Shaping a minibinder against PTS sugar transporter subunit IIA

The target, bacterial PTS sugar transporter subunit IIA: MKIIDLLDPKRVVPSMQAANKRGVLEEMAAVLVSGHQEVTQANVVEVLLDRERLGSTGIGDNIAIPHGKVPQLSRMLLAFGRSVKGVDFDSMDGKPSHLFFVLLAPVNSTGLHLKALAKISRMLMSQVFRDSLMKSGGPEDILRLISEKDAEF

The starting minibinder, 63 residues long: MISEELKKELEEALDNDKASPEEKKFAYVLFYFYLADNPEETDPEFSRELYEKLKKVLEKRRQ

Predicted starting complex, target first:
Amino acid sequence: MKIIDLLDPKRVVPSMQAANKRGVLEEMAAVLVSGHQEVTQANVVEVLLDRERLGSTGIGDNIAIPHGKVPQLSRMLLAFGRSVKGVDFDSMDGKPSHLFFVLLAPVNSTGLHLKALAKISRMLMSQVFRDSLMKSGGPEDILRLISEKDAEF
Amino acid sequence: MISEELKKELEEALDNDKASPEEKKFAYVLFYFYLADNPEETDPEFSRELYEKLKKVLEKRRQ
């Protein structure tokens, strides 16, 4: 599975404006629902928040991977966001999160959903890759970096 | 329901002192996400133990 196939340039947010956890989910949900009338921003925010209550997806090393299952979707959607300032996302290491990969999946996609989360997590274990994403320019540069890292796995 | 084979393999990887910190973190995160995403399919005590192991791995990386 290629992670780059789940992204769209319109779902890459190189400079997020959000200042808190709910704000991040609202901002990312807005780009995720763009062009997908079967879902609403409010519904996606609710799904993402419900998942966060089970245990934060802020996994340390400046990373969060918010995710959730949305019944109305027929395929997975991924969005990337970067917060230059960082956001308190209840991360496991007590530090702000700066890199956000937000994954929405259909309800009956547990196997494929887990594979996507695994690959995203594996890519993000590379400090070089995280640093490159933090220093990158706009959406095209970010997509290139993700595509190149995706091809290694 | 998580298979017993997968559960044993993750436990062995997490307890393997020769595994790199990155390998341990990857295994913990993957398992943590799976358990949190499927709460009806797991033993709550096992989920709590895994979470505590992940916190220890993160603390060691930050020293």

The site on the target included a helical stretch from T110 to M125, the strand residues H67 and K69, and loops carrying G55 to D61 and M92, with R51 on another helix. All structures and binding effects here were computed, and none was measured. Each step changed the parent, meaning the best design so far, and was compared with it. The starting binder had no reliable predicted placement on the target.

The first step, D37L, left the ranking about the same. Trading an acid for a hydrophobic side chain on the binder's second helix still gave no settled complex, and the parent stayed.

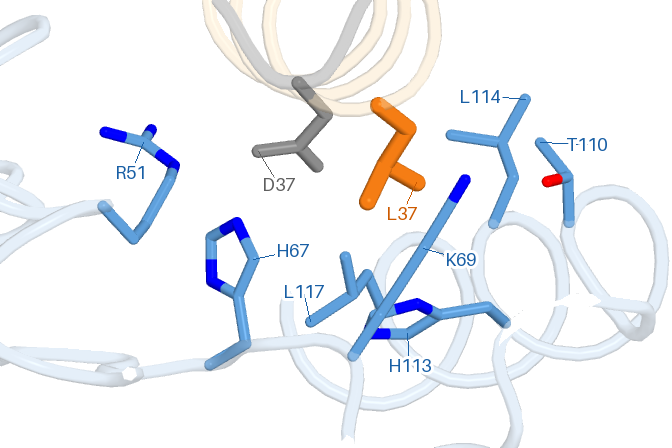
D37L near target R51, H67 and H113, with the old side chain gray, the new one orange and target residues blue. Throughout, dashed lines are the polar contacts of just the one model drawn; only those that persist from model to model count as bonds in the text.

R61D also made no real difference to the ranking. This charge reversal on the third helix left the binder's placement just as uncertain and was dropped.

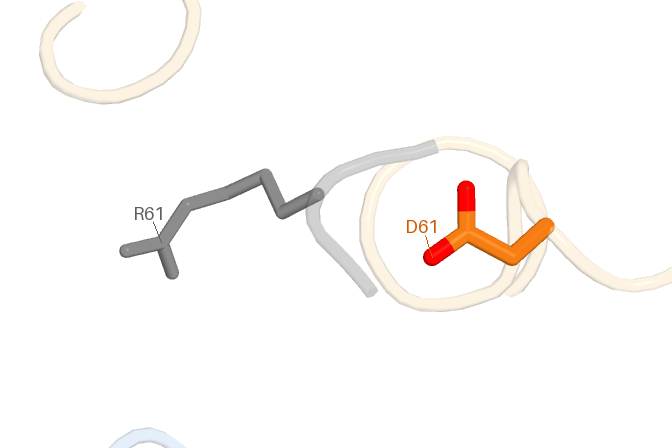
R61D, with the old binder laid onto the new pose and no target residue close enough to draw.

With F26W+L30V, predicted affinity rose sharply. The binder now had a defined position, with its second helix against the target. W26 lay against target S121, R122 and M125 and hydrogen-bonded to the backbone of A118, while V30 touched L114 and A118. Tryptophan offers a broader ring than phenylalanine and an NH donor, and the smaller valine may have let the helices approach. Their separate effects were unknown, and the pair became the parent.

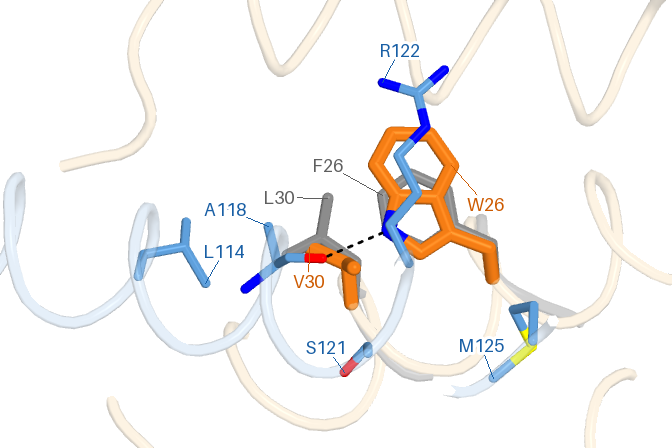
F26W+L30V beside target L114, A118, S121, R122 and M125.

K24L was computed to be strongly favorable and was carried forward. Neither side chain at this second-helix position made steady contact with the target. Elsewhere, binder Y28 took over from binder L54 and L58 against target M92, D37 gained contact with target H67, and Y32 lost its packing against target S56. Leucine may have steadied the binder's fold, though the contacts did not establish a cause.

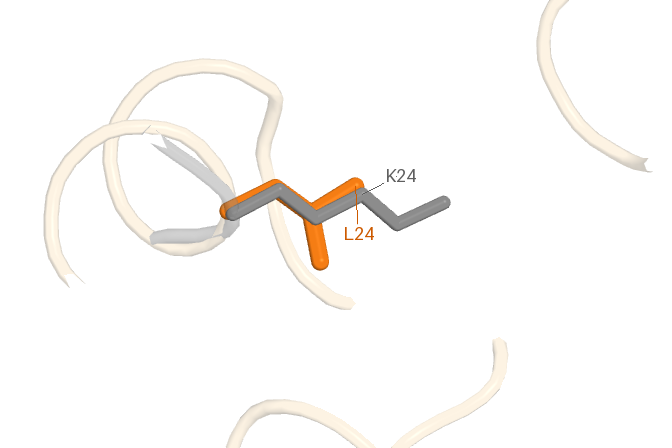
K24L, with no target residue close enough to draw.

D17P+E45P ranked worse and was dropped. Neither position, one in a loop and one in the third helix, held the target before or after, yet binder Y32 lost its hydrogen bond to the backbone of target G55. Proline restricts the backbone, so an indirect change in shape was plausible.

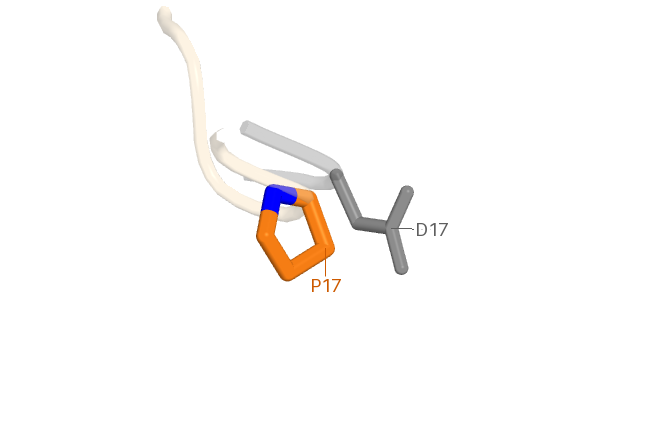
D17P, with no target residue close enough to draw.

Predicted affinity fell steeply with V30I+F33V, and the parent stayed. Binder V30 had rested on target A118, and F33 had sat among I59, I65, H67 and L117. The variant had no dependable placement. Valine probably could not fill the ring's largely hydrophobic pocket, although crowding by isoleucine at 30 could also have contributed.

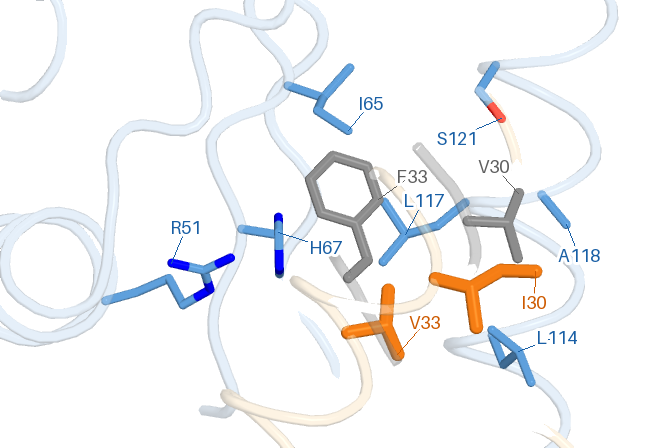
V30I+F33V near target I65, H67, L117 and A118.

K25N+W26D ranked far worse and was discarded. Binder K25 had formed a salt bridge with target D61, hydrogen-bonded to the backbone of I59 and leaned on M125. With short polar residues replacing both that lysine and the tryptophan, the model no longer placed the binder with confidence. Either loss might have been enough.

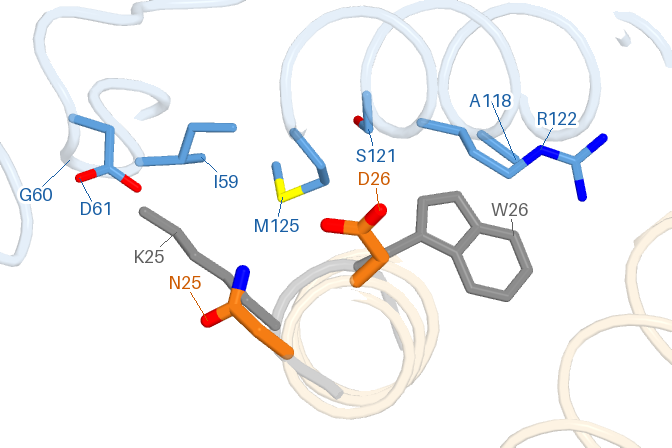
K25N+W26D laid onto the parent's pose, near target I59, D61, A118, R122 and M125.

I2L+K25R was computed to be strongly unfavorable and was not kept. Near the binder's N terminus, L2 lost the contact I2 had made with target L114. R25 preserved lysine's links to I59, D61 and M125 but came close to the like charge of target R130. The Y32 bond to G55 and the D37 packing on H67 also disappeared. Lost packing or repulsion could explain the cost of these conservative swaps.

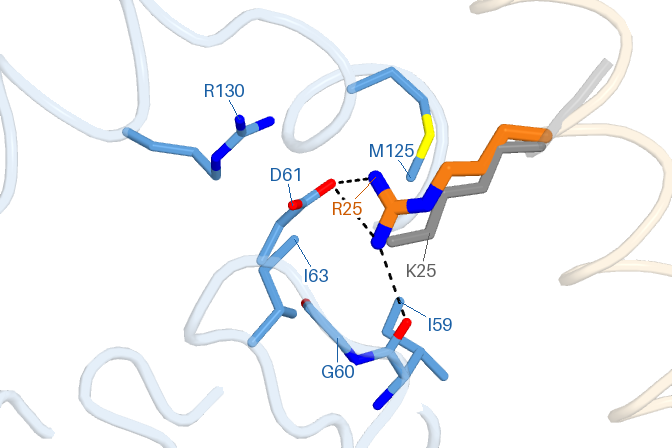
K25R near target I59, D61, M125 and R130.

For K25G+Y32N, predicted affinity dropped a long way, leaving the parent in place. Glycine gave up the links to target I59 and D61 and only grazed M125. Binder Y32 had hydrogen-bonded to the backbones of target G55 and S56 and rested against M92, whereas N32 held nothing steadily. D37 also lost packing against R51 and H67. Both replacements seemed too short to reach the target loops, and glycine may have loosened the helix.

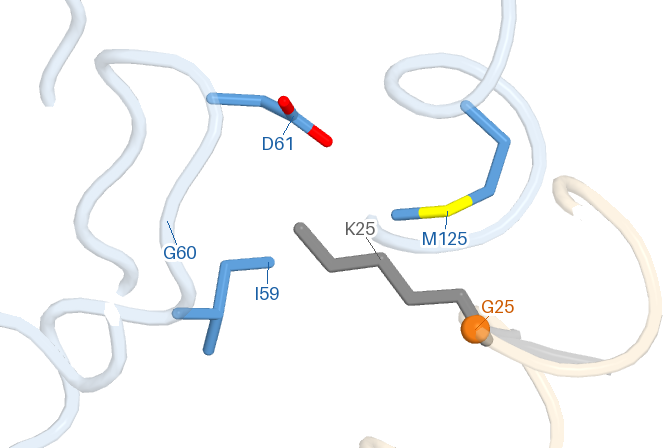
K25G near target I59, G60, D61 and M125.

A36G+N38D ranked about level with the parent and was not adopted. Binder A36 had only brushed target R51 and L54, and glycine kept just the faint L54 contact. In the following loop, D38 turned asparagine's hydrogen bond with target K69 into a salt bridge, while D37 lost packing against R51. A gain and a loss may have canceled, or both may have been small.

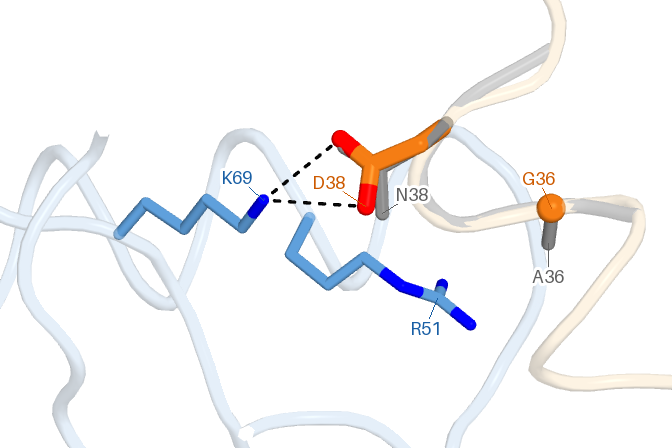
A36G+N38D near target R51 and K69.

I2M+W26D ranked far below the parent and was set aside. The contacts of binder I2 with target L114 and of W26 with the A118 to M125 stretch gave way to an uncertain placement. Both variants carrying D26 had now behaved this way, suggesting that a small acid could not replace the ring, though neither tested it alone.

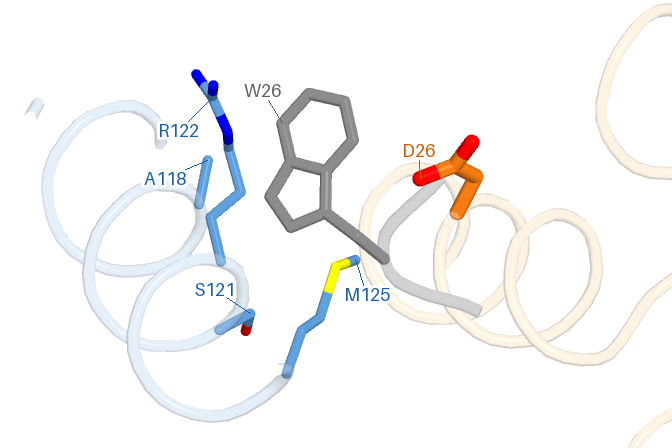
W26D near target A118, S121, R122 and M125.

E9L brought a large fall in predicted affinity and was dropped. On the binder's first helix, E9 had formed a salt bridge with target R122, and leucine found no steady partner. Contacts from L6 to A118, Y32 to G55 and D37 to H67 went too. This single substitution suggested that the charge pair helped seat the whole binder.

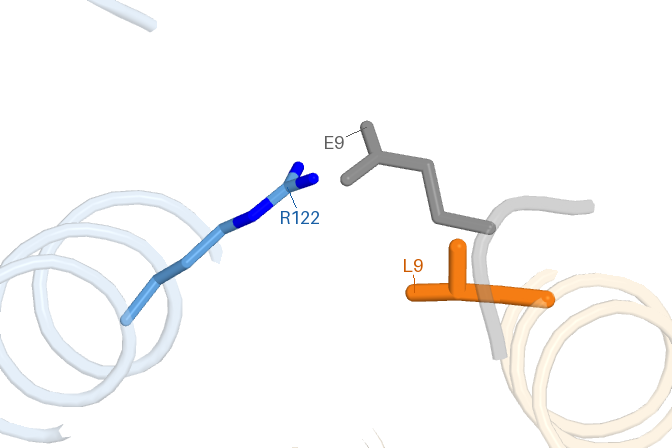
E9L near target R122.

F33R+D37K was computed to be unfavorable, so the parent remained. R33 left the phenylalanine's pocket for target R51, S56 and M92. Binder D37 had made a salt bridge with R51 and a hydrogen bond to H67, whereas K37 lay against R51 and L54, bonding to the latter's backbone. Binder Y34 picked up H67, L117 and S121, but Y32 lost G55, S56 and M92. The new contacts apparently did not repay the loss of a buried ring and a charge pair.

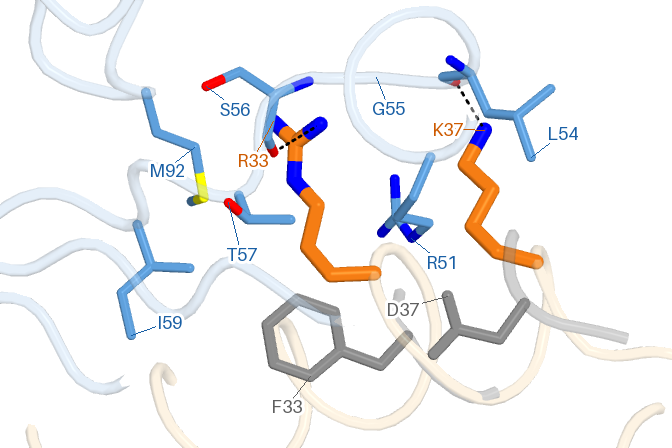
F33R+D37K near target R51, L54, S56 and M92.

D37Y lowered predicted affinity and was not retained. Tyrosine left target R51 and H67, lying against T110 and L114 and hydrogen-bonding to H113 and the L114 backbone. Binder Y32 and A36 gained packing on S56 and R51, and E41 gained a salt bridge with K69. Even so, an acid paired with R51 seemed to suit this spot better.

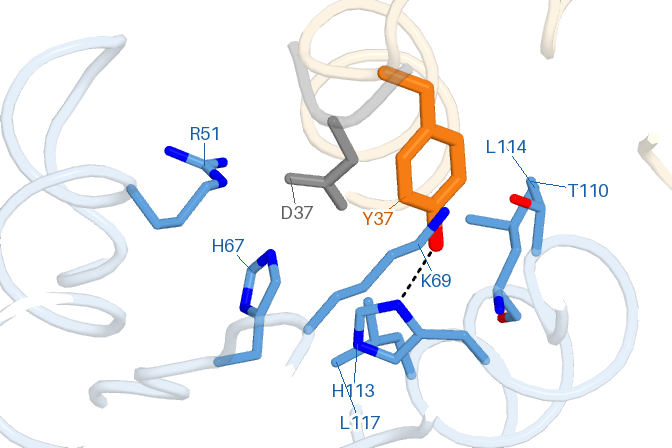
D37Y among target R51, H67, T110, H113 and L114.

Y28F+N38D ranked better and became the parent. F28 kept tyrosine's contact with target M92, a hydrophobic pairing that needs no hydroxyl. D38 replaced the hydrogen bond to target K69 with a salt bridge and also bonded to and touched T110, while D37 gained contact with H113. Since N38D had brought no net change alongside A36G, the credit could not be assigned to either substitution.

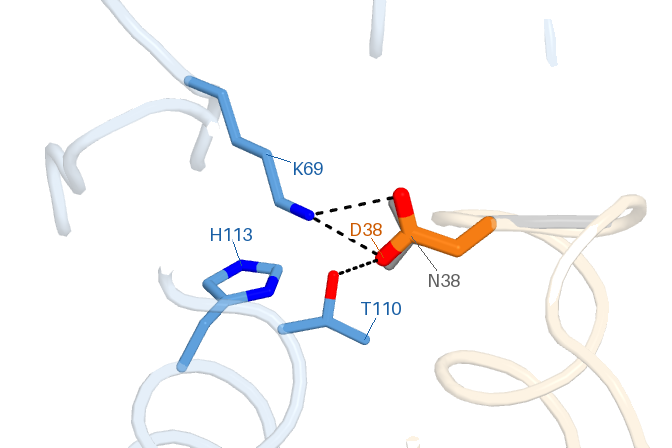
N38D near target K69, T110 and H113.

With W26L+F28Y, predicted affinity fell heavily, and the parent stood. The binder lost its defined placement, and with it the W26 contacts along the target helix and the F28 contact with M92. Tyrosine at 28 had been tolerated in earlier parents, so the likelier cause was leucine, which lacks tryptophan's flat surface and hydrogen-bond donor.

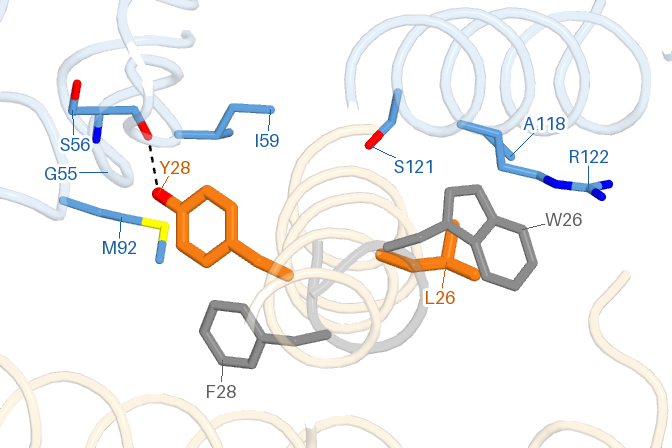
W26L+F28Y near target M92, A118, S121 and R122.

The best design carried K24L+F26W+Y28F+L30V+N38D. It ranked far better than the start and had a confidently predicted interface.

Its sequence: MISEELKKELEEALDNDKASPEELKWAFVVFYFYLADDPEETDPEFSRELYEKLKKVLEKRRQ

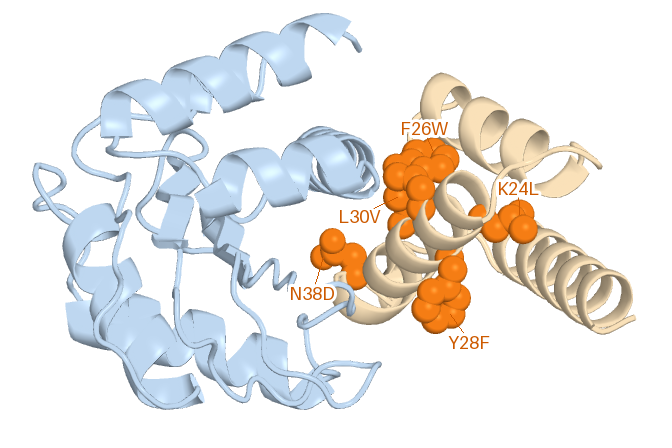
The final complex, with the target pale blue, the binder pale orange and side chains that differ from the start as orange spheres.

For this target, the predictions favored a binder whose second helix carried most of the interface. Its core was aromatic: tryptophan at 26 against target A118, S121, R122 and M125, phenylalanine at 33 among I59, I65, H67 and L117, tyrosine at 32 bonding to the G55 and S56 backbone, and a ring at 28 on M92. Compact V30 faced A118, I2 and L6 covered L114, and leucine was preferred to lysine at 24 without steadily touching the target.

Around that core, the favored designs matched charges: binder E9 with target R122, K25 with D61, D37 with R51 and, less decisively, D38 with K69. The changes to avoid were removing the acids at 9 or 37 and, judging from paired substitutions, shrinking the rings at 26, 32 or 33, putting arginine at 33, replacing K25 or I2, and introducing prolines at 17 and 45.